Side-chain chemistry of a minibinder for YigZ

The site on YigZ, an IMPACT family protein from Gammaproteobacteria, posed a problem of mixed chemistry. Its mostly helical surface placed valine, isoleucine and alanine beside charged and polar side chains, so a binder had to cover nonpolar patches while accommodating groups that normally face water.

Target sequence: MKKTYAIPAAMFEHRYEIKKSAFIARVHHCTSKSAAKELLAQARRDYPDARHHCWAYTLGNPLQPHSAAMSDDGEPSGTAGKPILNVLNHSDIGDIMIIVIRYFGGIKLGAGGLVRAYSAASQQAIDLTLMAEHIPKQNFALELDYQDEKNVRHLLDQYKGELLDAHYDSRVTLQISFPIDNQDVLTSMVKANHTMKLSTKN

Starting binder, 82 residues: VSEKYKPSKEDREKMAEILKKVKNGEIKTISDLTKKQFKLMMKNLIYVLDNEDDEDKSDEEKEFMKMVEFLYLKLLENSLKQ

Co-folded model of the target and the binder:
Amino acid sequence: MKKTYAIPAAMFEHRYEIKKSAFIARVHHCTSKSAAKELLAQARRDYPDARHHCWAYTLGNPLQPHSAAMSDDGEPSGTAGKPILNVLNHSDIGDIMIIVIRYFGGIKLGAGGLVRAYSAASQQAIDLTLMAEHIPKQNFALELDYQDEKNVRHLLDQYKGELLDAHYDSRVTLQISFPIDNQDVLTSMVKANHTMKLSTKN
Amino acid sequence: VSEKYKPSKEDREKMAEILKKVKNGEIKTISDLTKKQFKLMMKNLIYVLDNEDDEDKSDEEKEFMKMVEFLYLKLLENSLKQ
């Protein structure tokens, strides 16, 4: 299973209006249930006069989320949270929470209208949200000759790896963090150079 | 200003195919939709919401919009029974 996945790059709000009701969809990067509670509390502070702060989240890799939840927040059962969650479940985006704040506009939408509005607001917001990558990485220790350090540093830059530390003695020892999805590139380099030694660090 | 989505002939045919699968029981709930099918459904739902009050739409177009709404609401209702 691919470990790298899309996440929201930053908070984003999208306003959707229908029959004078406003639906403000707020998209967040969210990695925990406790973070979700804080984000909801902030949305309630930001929109204190709204009667409904409906929401859903999916946490972890979108191929297999480790947690998902939703809330109708006083809307009729099944008219808000589930529609939002369905949008998230059909996305390729993980670590995401959507909060949809509703202002009643004087015209009742009915259950079908609410379902459609929450779905549309959520989908439009997610389509307009800028995405970043969540890149799971593994730590390694790499022992090598001085002449090879430049090639390793280039590989780190190319694959968004990170140099954590370097020790220089008779040989070079690099502590690195490298994307799990690209580990074969790293191990192939080591196999091609018998003077390199690679070990996993926890 | 972004150009608003209008369903192509191909998109309308794909929506009709989804409807057939719902009628024959092959697709019962929202979770049975592929990501491509779900995205198409949402694009057309948004199209319906943007156009459902436009009295200048043809009878054929109004019938298409009613089909999209029926399809989505039916699948969602079935999902809530799980």

All structures and binding effects described here were computed, and none was measured. The binder faced the site mainly with its second and third helices. Each variant made one swap in the baseline, meaning the best design up to that point.

1. With alanine in place of Leu49, the binder was predicted to bind far less readily. On the second helix, leucine had rested against the target's Ile18 and Arg116, whereas alanine only grazed Tyr16 and Ile18. The binder's Glu69 and Tyr72 also lost packing against target Arg116 and Ser119, respectively. A methyl group was probably too short to fill this space and support the surrounding contacts. Leucine stayed.

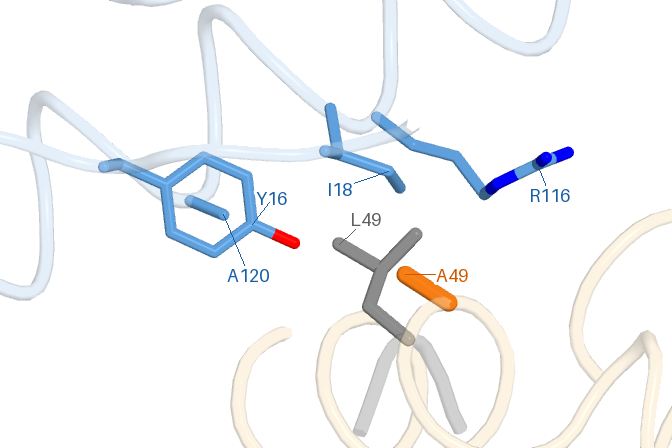
Alanine in place of Leu49, with the old side chain gray, the new one orange, and target Tyr16, Ile18, Arg116 and Ala120 blue. Only one of the repeated predictions is pictured each time, with dashes for its possible hydrogen bonds; some don't hold up in repeat predictions, and the text doesn't count them.

2. For the variant with histidine in place of Tyr72, the computed affinity declined. This third-helix tyrosine had covered the target's Val115 and Ser119 and hydrogen-bonded to the serine. Histidine lay against Val115 and Arg116 instead, and the binder's Glu52 and Glu69 both lost their salt bridges to that arginine. The shorter ring apparently could not match tyrosine's reach, and the swap was dropped.

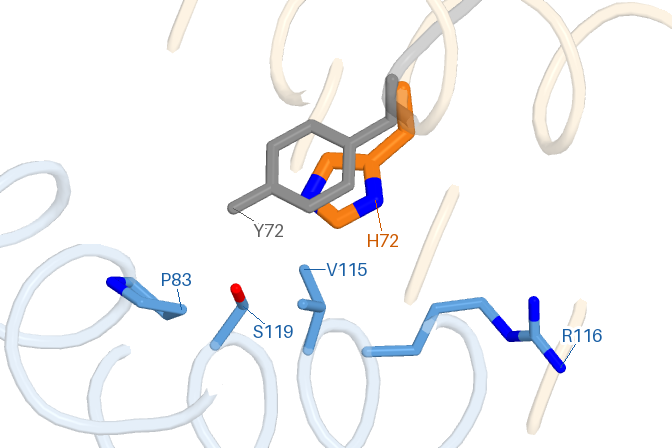
Histidine in place of Tyr72, with target Pro83, Val115, Arg116 and Ser119.

3. According to the prediction, the variant with glutamate in place of Lys39 bound far worse than the baseline. Neither side chain held a steady contact with the target from this second-helix position, so the contacts did not explain the loss. One possibility was repulsion between the new negative charge and the target's nearby Asp127. Lysine was retained.

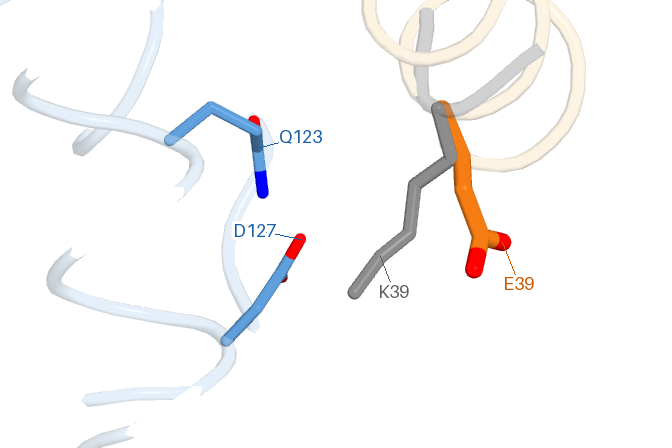
Glutamate in place of Lys39, with target Gln123 and Asp127.

4. Given phenylalanine in place of Met42, the binder was expected to bind far less readily. Methionine had leaned on the target's Gln123 from the middle of the second helix. The modelling gave no reliable placement with phenylalanine, so there were no new contacts to interpret. A rigid ring may have fitted poorly where a flexible chain had lain. Methionine remained.

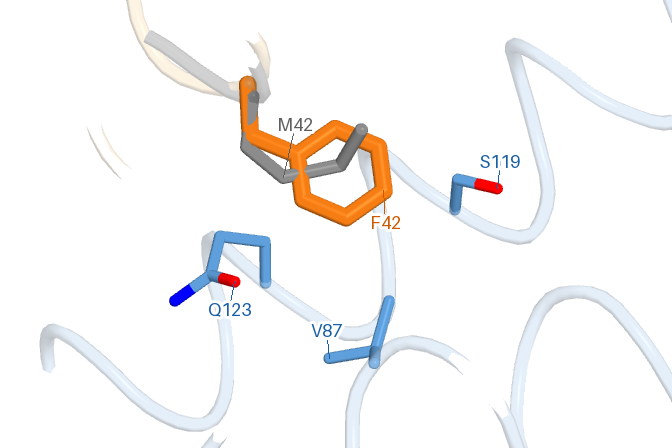
Phenylalanine in place of Met42, with target Val87, Ser119 and Gln123.

5. With asparagine in place of Glu69, the predicted affinity improved. From the third helix, glutamate had packed against the target's Arg116 and formed a salt bridge with it. Asparagine kept the packing and made a hydrogen bond instead. Stripping water from a charged group is costly, so a neutral partner may have engaged the arginine more cheaply. This variant became the baseline.

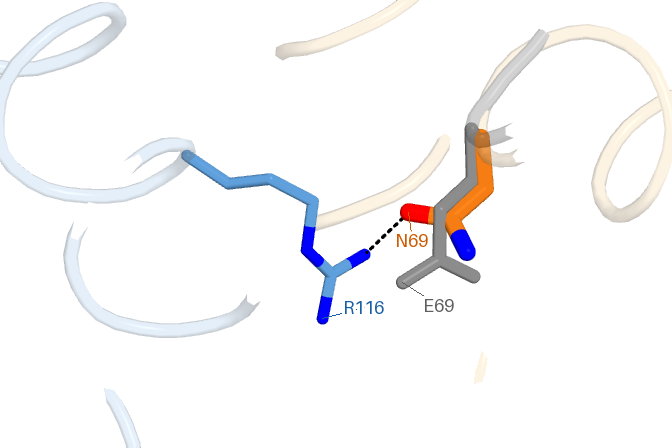
Asparagine in place of Glu69, with target Arg116.

6. In the prediction, the variant with proline in place of Lys36 bound about as well as the baseline. Neither residue made a lasting contact with the target. Proline often disrupts a helix, but it is more easily accommodated in the first turn, and this position lay near the start of the second helix. The swap was not carried forward.

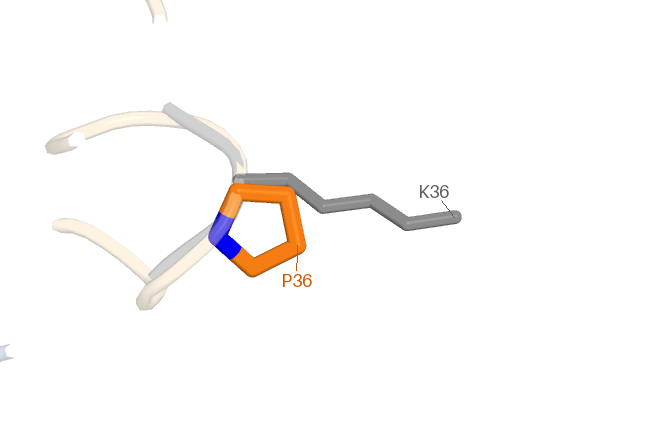
Proline in place of Lys36, with no target residue near enough to be drawn.

7. Carrying glutamate in place of Asp50, the binder was modelled to bind much as before. Aspartate, on the second helix, had only brushed the target's Tyr16, and glutamate touched its Gln124 just as lightly. An extra methylene with the same charge seemed to matter little at this fringe of the interface. Aspartate stayed.

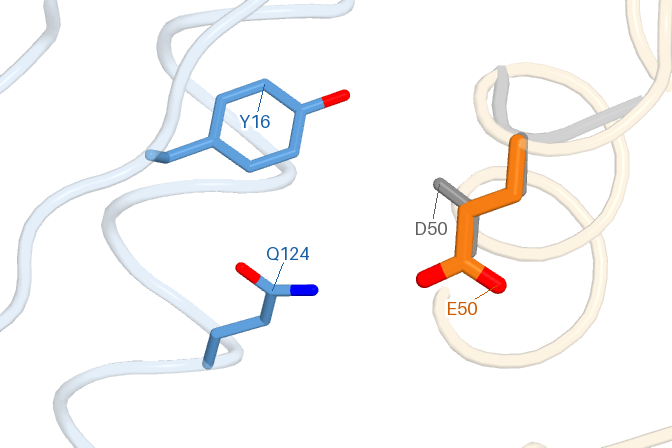
Glutamate in place of Asp50, with target Tyr16 and Gln124.

8. For leucine in place of Met42, the computed affinity fell sharply. Leucine kept the contact with the target's Gln123 and added one with Ser119, so no missing contact accounted for the result. Taken with the phenylalanine variant, this suggested that the position needed methionine's slender, unbranched shape as well as its nonpolar character. The baseline was unchanged.

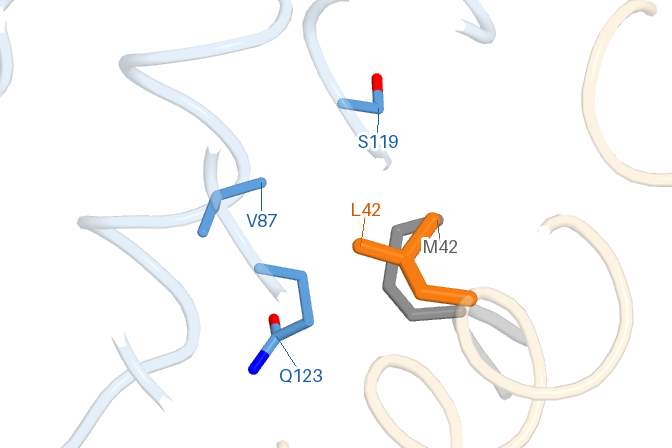
Leucine in place of Met42, with target Val87, Ser119 and Gln123.

9. According to the prediction, the variant with glutamate in place of Leu49 bound far worse than the baseline. Like leucine, glutamate lay against the target's Ile18 and Arg116, and it added a salt bridge to the arginine. However, the binder's Asn69 and Tyr72 lost packing against target Arg116 and Ser119, respectively, echoing the alanine variant. The new ion pair probably could not repay those losses and the cost of holding a charge beside isoleucine. Leucine was kept.

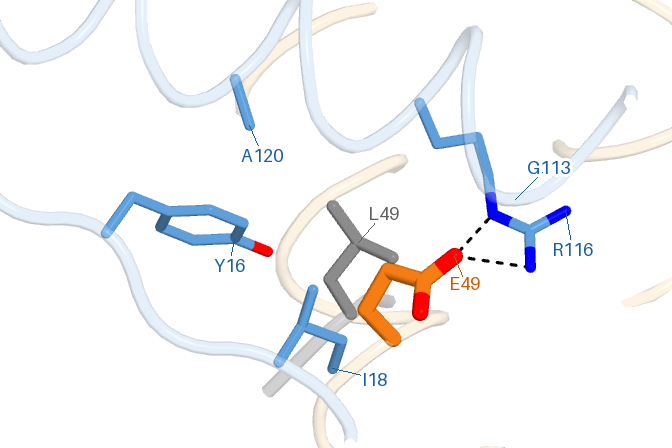
Glutamate in place of Leu49, with target Tyr16, Ile18, Gly113, Arg116 and Ala120.

10. With histidine in place of Leu76, the binder was predicted to bind more readily. Leucine, on the third helix, had touched only the target's Val115. Histidine preserved that contact, extended the packing to target Lys82 and Pro83, and hydrogen-bonded to the backbone of Gly78 in a target loop. A flat ring with polar nitrogens apparently suited a spot offering both carbon surfaces and an accessible backbone group. This variant, which also carried Asn69, became the baseline.

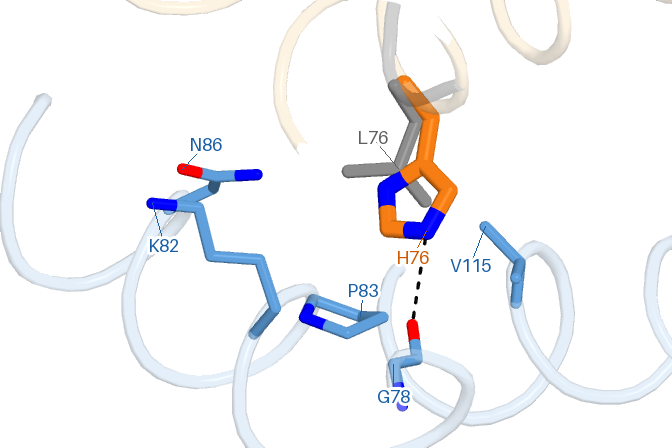
Histidine in place of Leu76, with target Gly78, Lys82, Pro83, Asn86 and Val115.

11. For threonine in place of Asp53, the modelled affinity held roughly steady. This loop aspartate had formed a salt bridge with the target's Lys19 in the starting design, but scarcely reached it in the current baseline. Threonine made no persistent contact, and the binder's Lys35 lost its packing against target Asp92. Neither lost contact seemed to contribute much, and the swap was set aside.

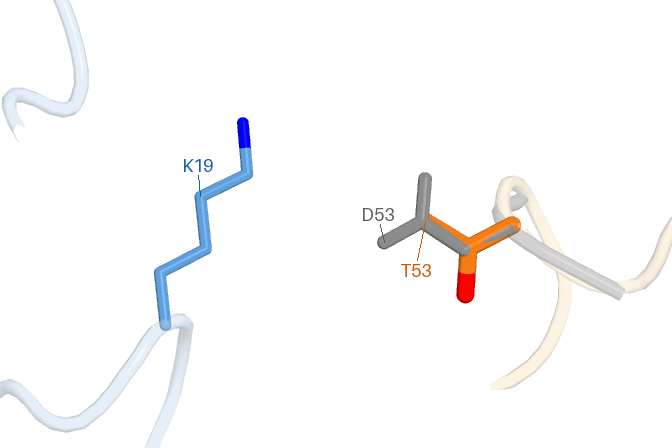
Threonine in place of Asp53, with target Lys19.

12. As computed, the variant with phenylalanine in place of Leu45 bound worse than the baseline. Both side chains met the target's Arg116 from the second helix, so the differences lay elsewhere. Binder Lys35 traded packing against target Asp92 for a hydrogen bond to the Ser91 backbone, and binder Leu73 gained contact with Arg116. Meanwhile binder Leu49 left target Ile18, and binder Lys39 lost a salt bridge that it made to target Asp127 in this baseline. The larger ring may have shifted the fit along the helix. Leucine remained.

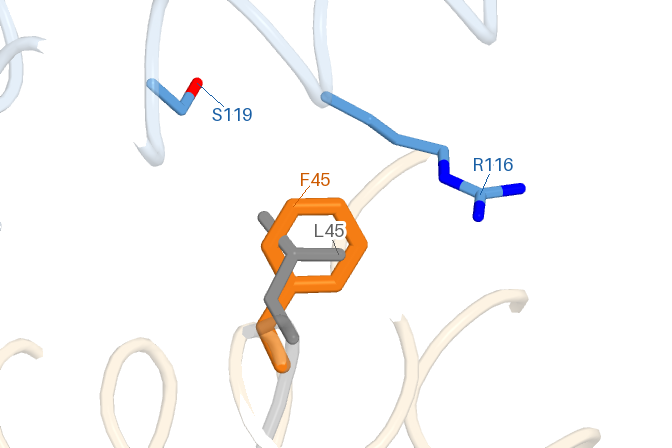
Phenylalanine in place of Leu45, with target Arg116 and Ser119.

13. Given methionine in place of Phe38, the binder was expected to bind about as readily as before. The second-helix ring had covered the target's Asn86, Val87 and His90. Methionine kept the latter two contacts, while the binder's Leu49 gained one with target Tyr16. A sizeable nonpolar chain therefore seemed sufficient even without a ring, but it brought no clear gain and phenylalanine stayed.

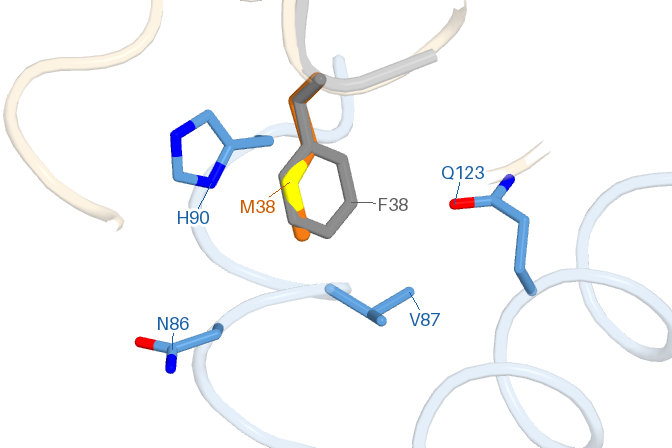
Methionine in place of Phe38, with target Asn86, Val87, His90 and Gln123.

14. With glutamine in place of Phe38, the predicted affinity declined. Glutamine gave up the ring's packing and only skimmed the target's His90. The binder's loop residues Ile30 and Leu33 lost their backbone hydrogen bonds to that histidine, and Ile30 left target Asn86. New contacts with His90 from binder Ile30, Ser31 and Lys35 did not make up the difference. Since the similarly sized methionine had been tolerated, polarity was the likely problem. The swap was dropped.

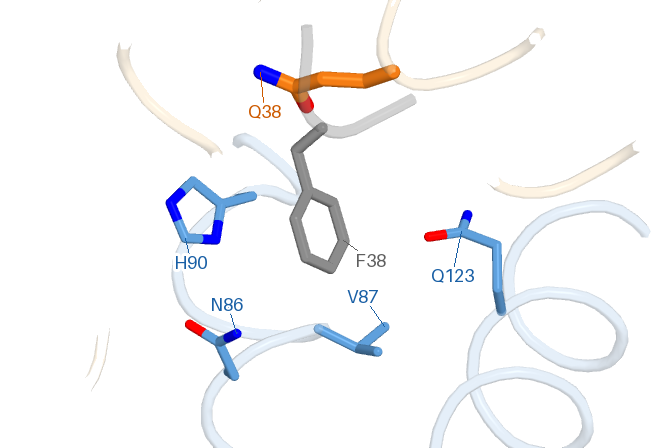
Glutamine in place of Phe38, with target Asn86, Val87, His90 and Gln123.

15. According to the prediction, the variant with histidine in place of Asn69 bound much like the baseline. Histidine reproduced both the hydrogen bond and the packing with the target's Arg116, and the binder's Leu49 gained contact with target Tyr16. This fitted the idea that a largely uncharged hydrogen-bonding group suited the position. Asparagine was retained.

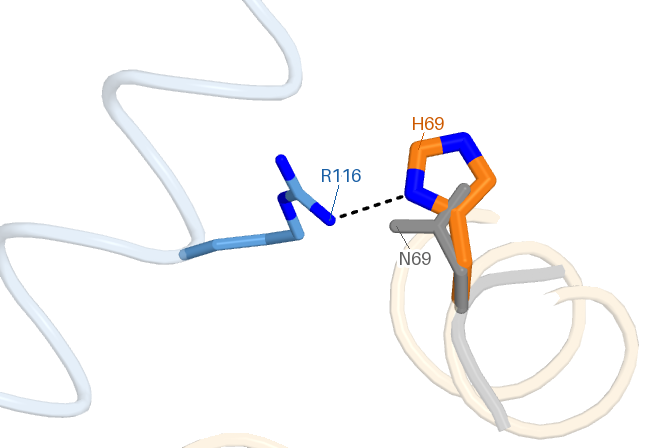
Histidine in place of Asn69, with target Arg116.

The best design overall was variant 10, with asparagine in place of Glu69 and histidine in place of Leu76. It was predicted to bind far better than the starting design, and its interface was modelled with confidence.

Final binder: VSEKYKPSKEDREKMAEILKKVKNGEIKTISDLTKKQFKLMMKNLIYVLDNEDDEDKSDEEKEFMKMVNFLYLKLHENSLKQ

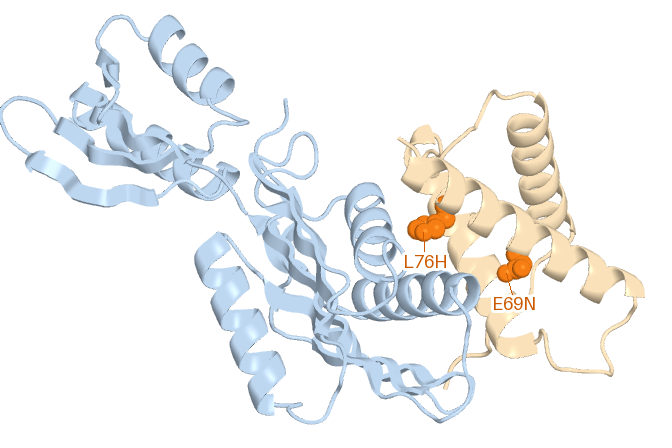
The final complex, with the target pale blue, the binder pale orange, and the changed side chains Asn69 and His76 as orange spheres.

On the binder's second helix, the predictions favored nonpolar side chains of particular shapes: phenylalanine or methionine at position 38 against target Val87 and His90, methionine at 42 against Gln123, leucine at 45 against Arg116, and leucine at 49 against Ile18 and Arg116. They also favored lysine over glutamate at 39, near target Asp127. On the third helix, they favored side chains that combined packing with a hydrogen bond: asparagine or histidine at 69 for target Arg116, tyrosine at 72 for Ser119, and histidine at 76 for the Gly78 backbone.

Binder positions 36, 50 and 53 tolerated the one swap tried at each. The choices to avoid, as predicted, were a small or acidic residue at 49, a branched or aromatic one at 42, an acid at 39, a bulky ring at 45, a polar amide at 38 and a shorter ring at 72. Around the target's Arg116, the predictions preferred well-fitted neutral side chains at 49 and 69 to glutamate, even though glutamate formed a salt bridge from either position.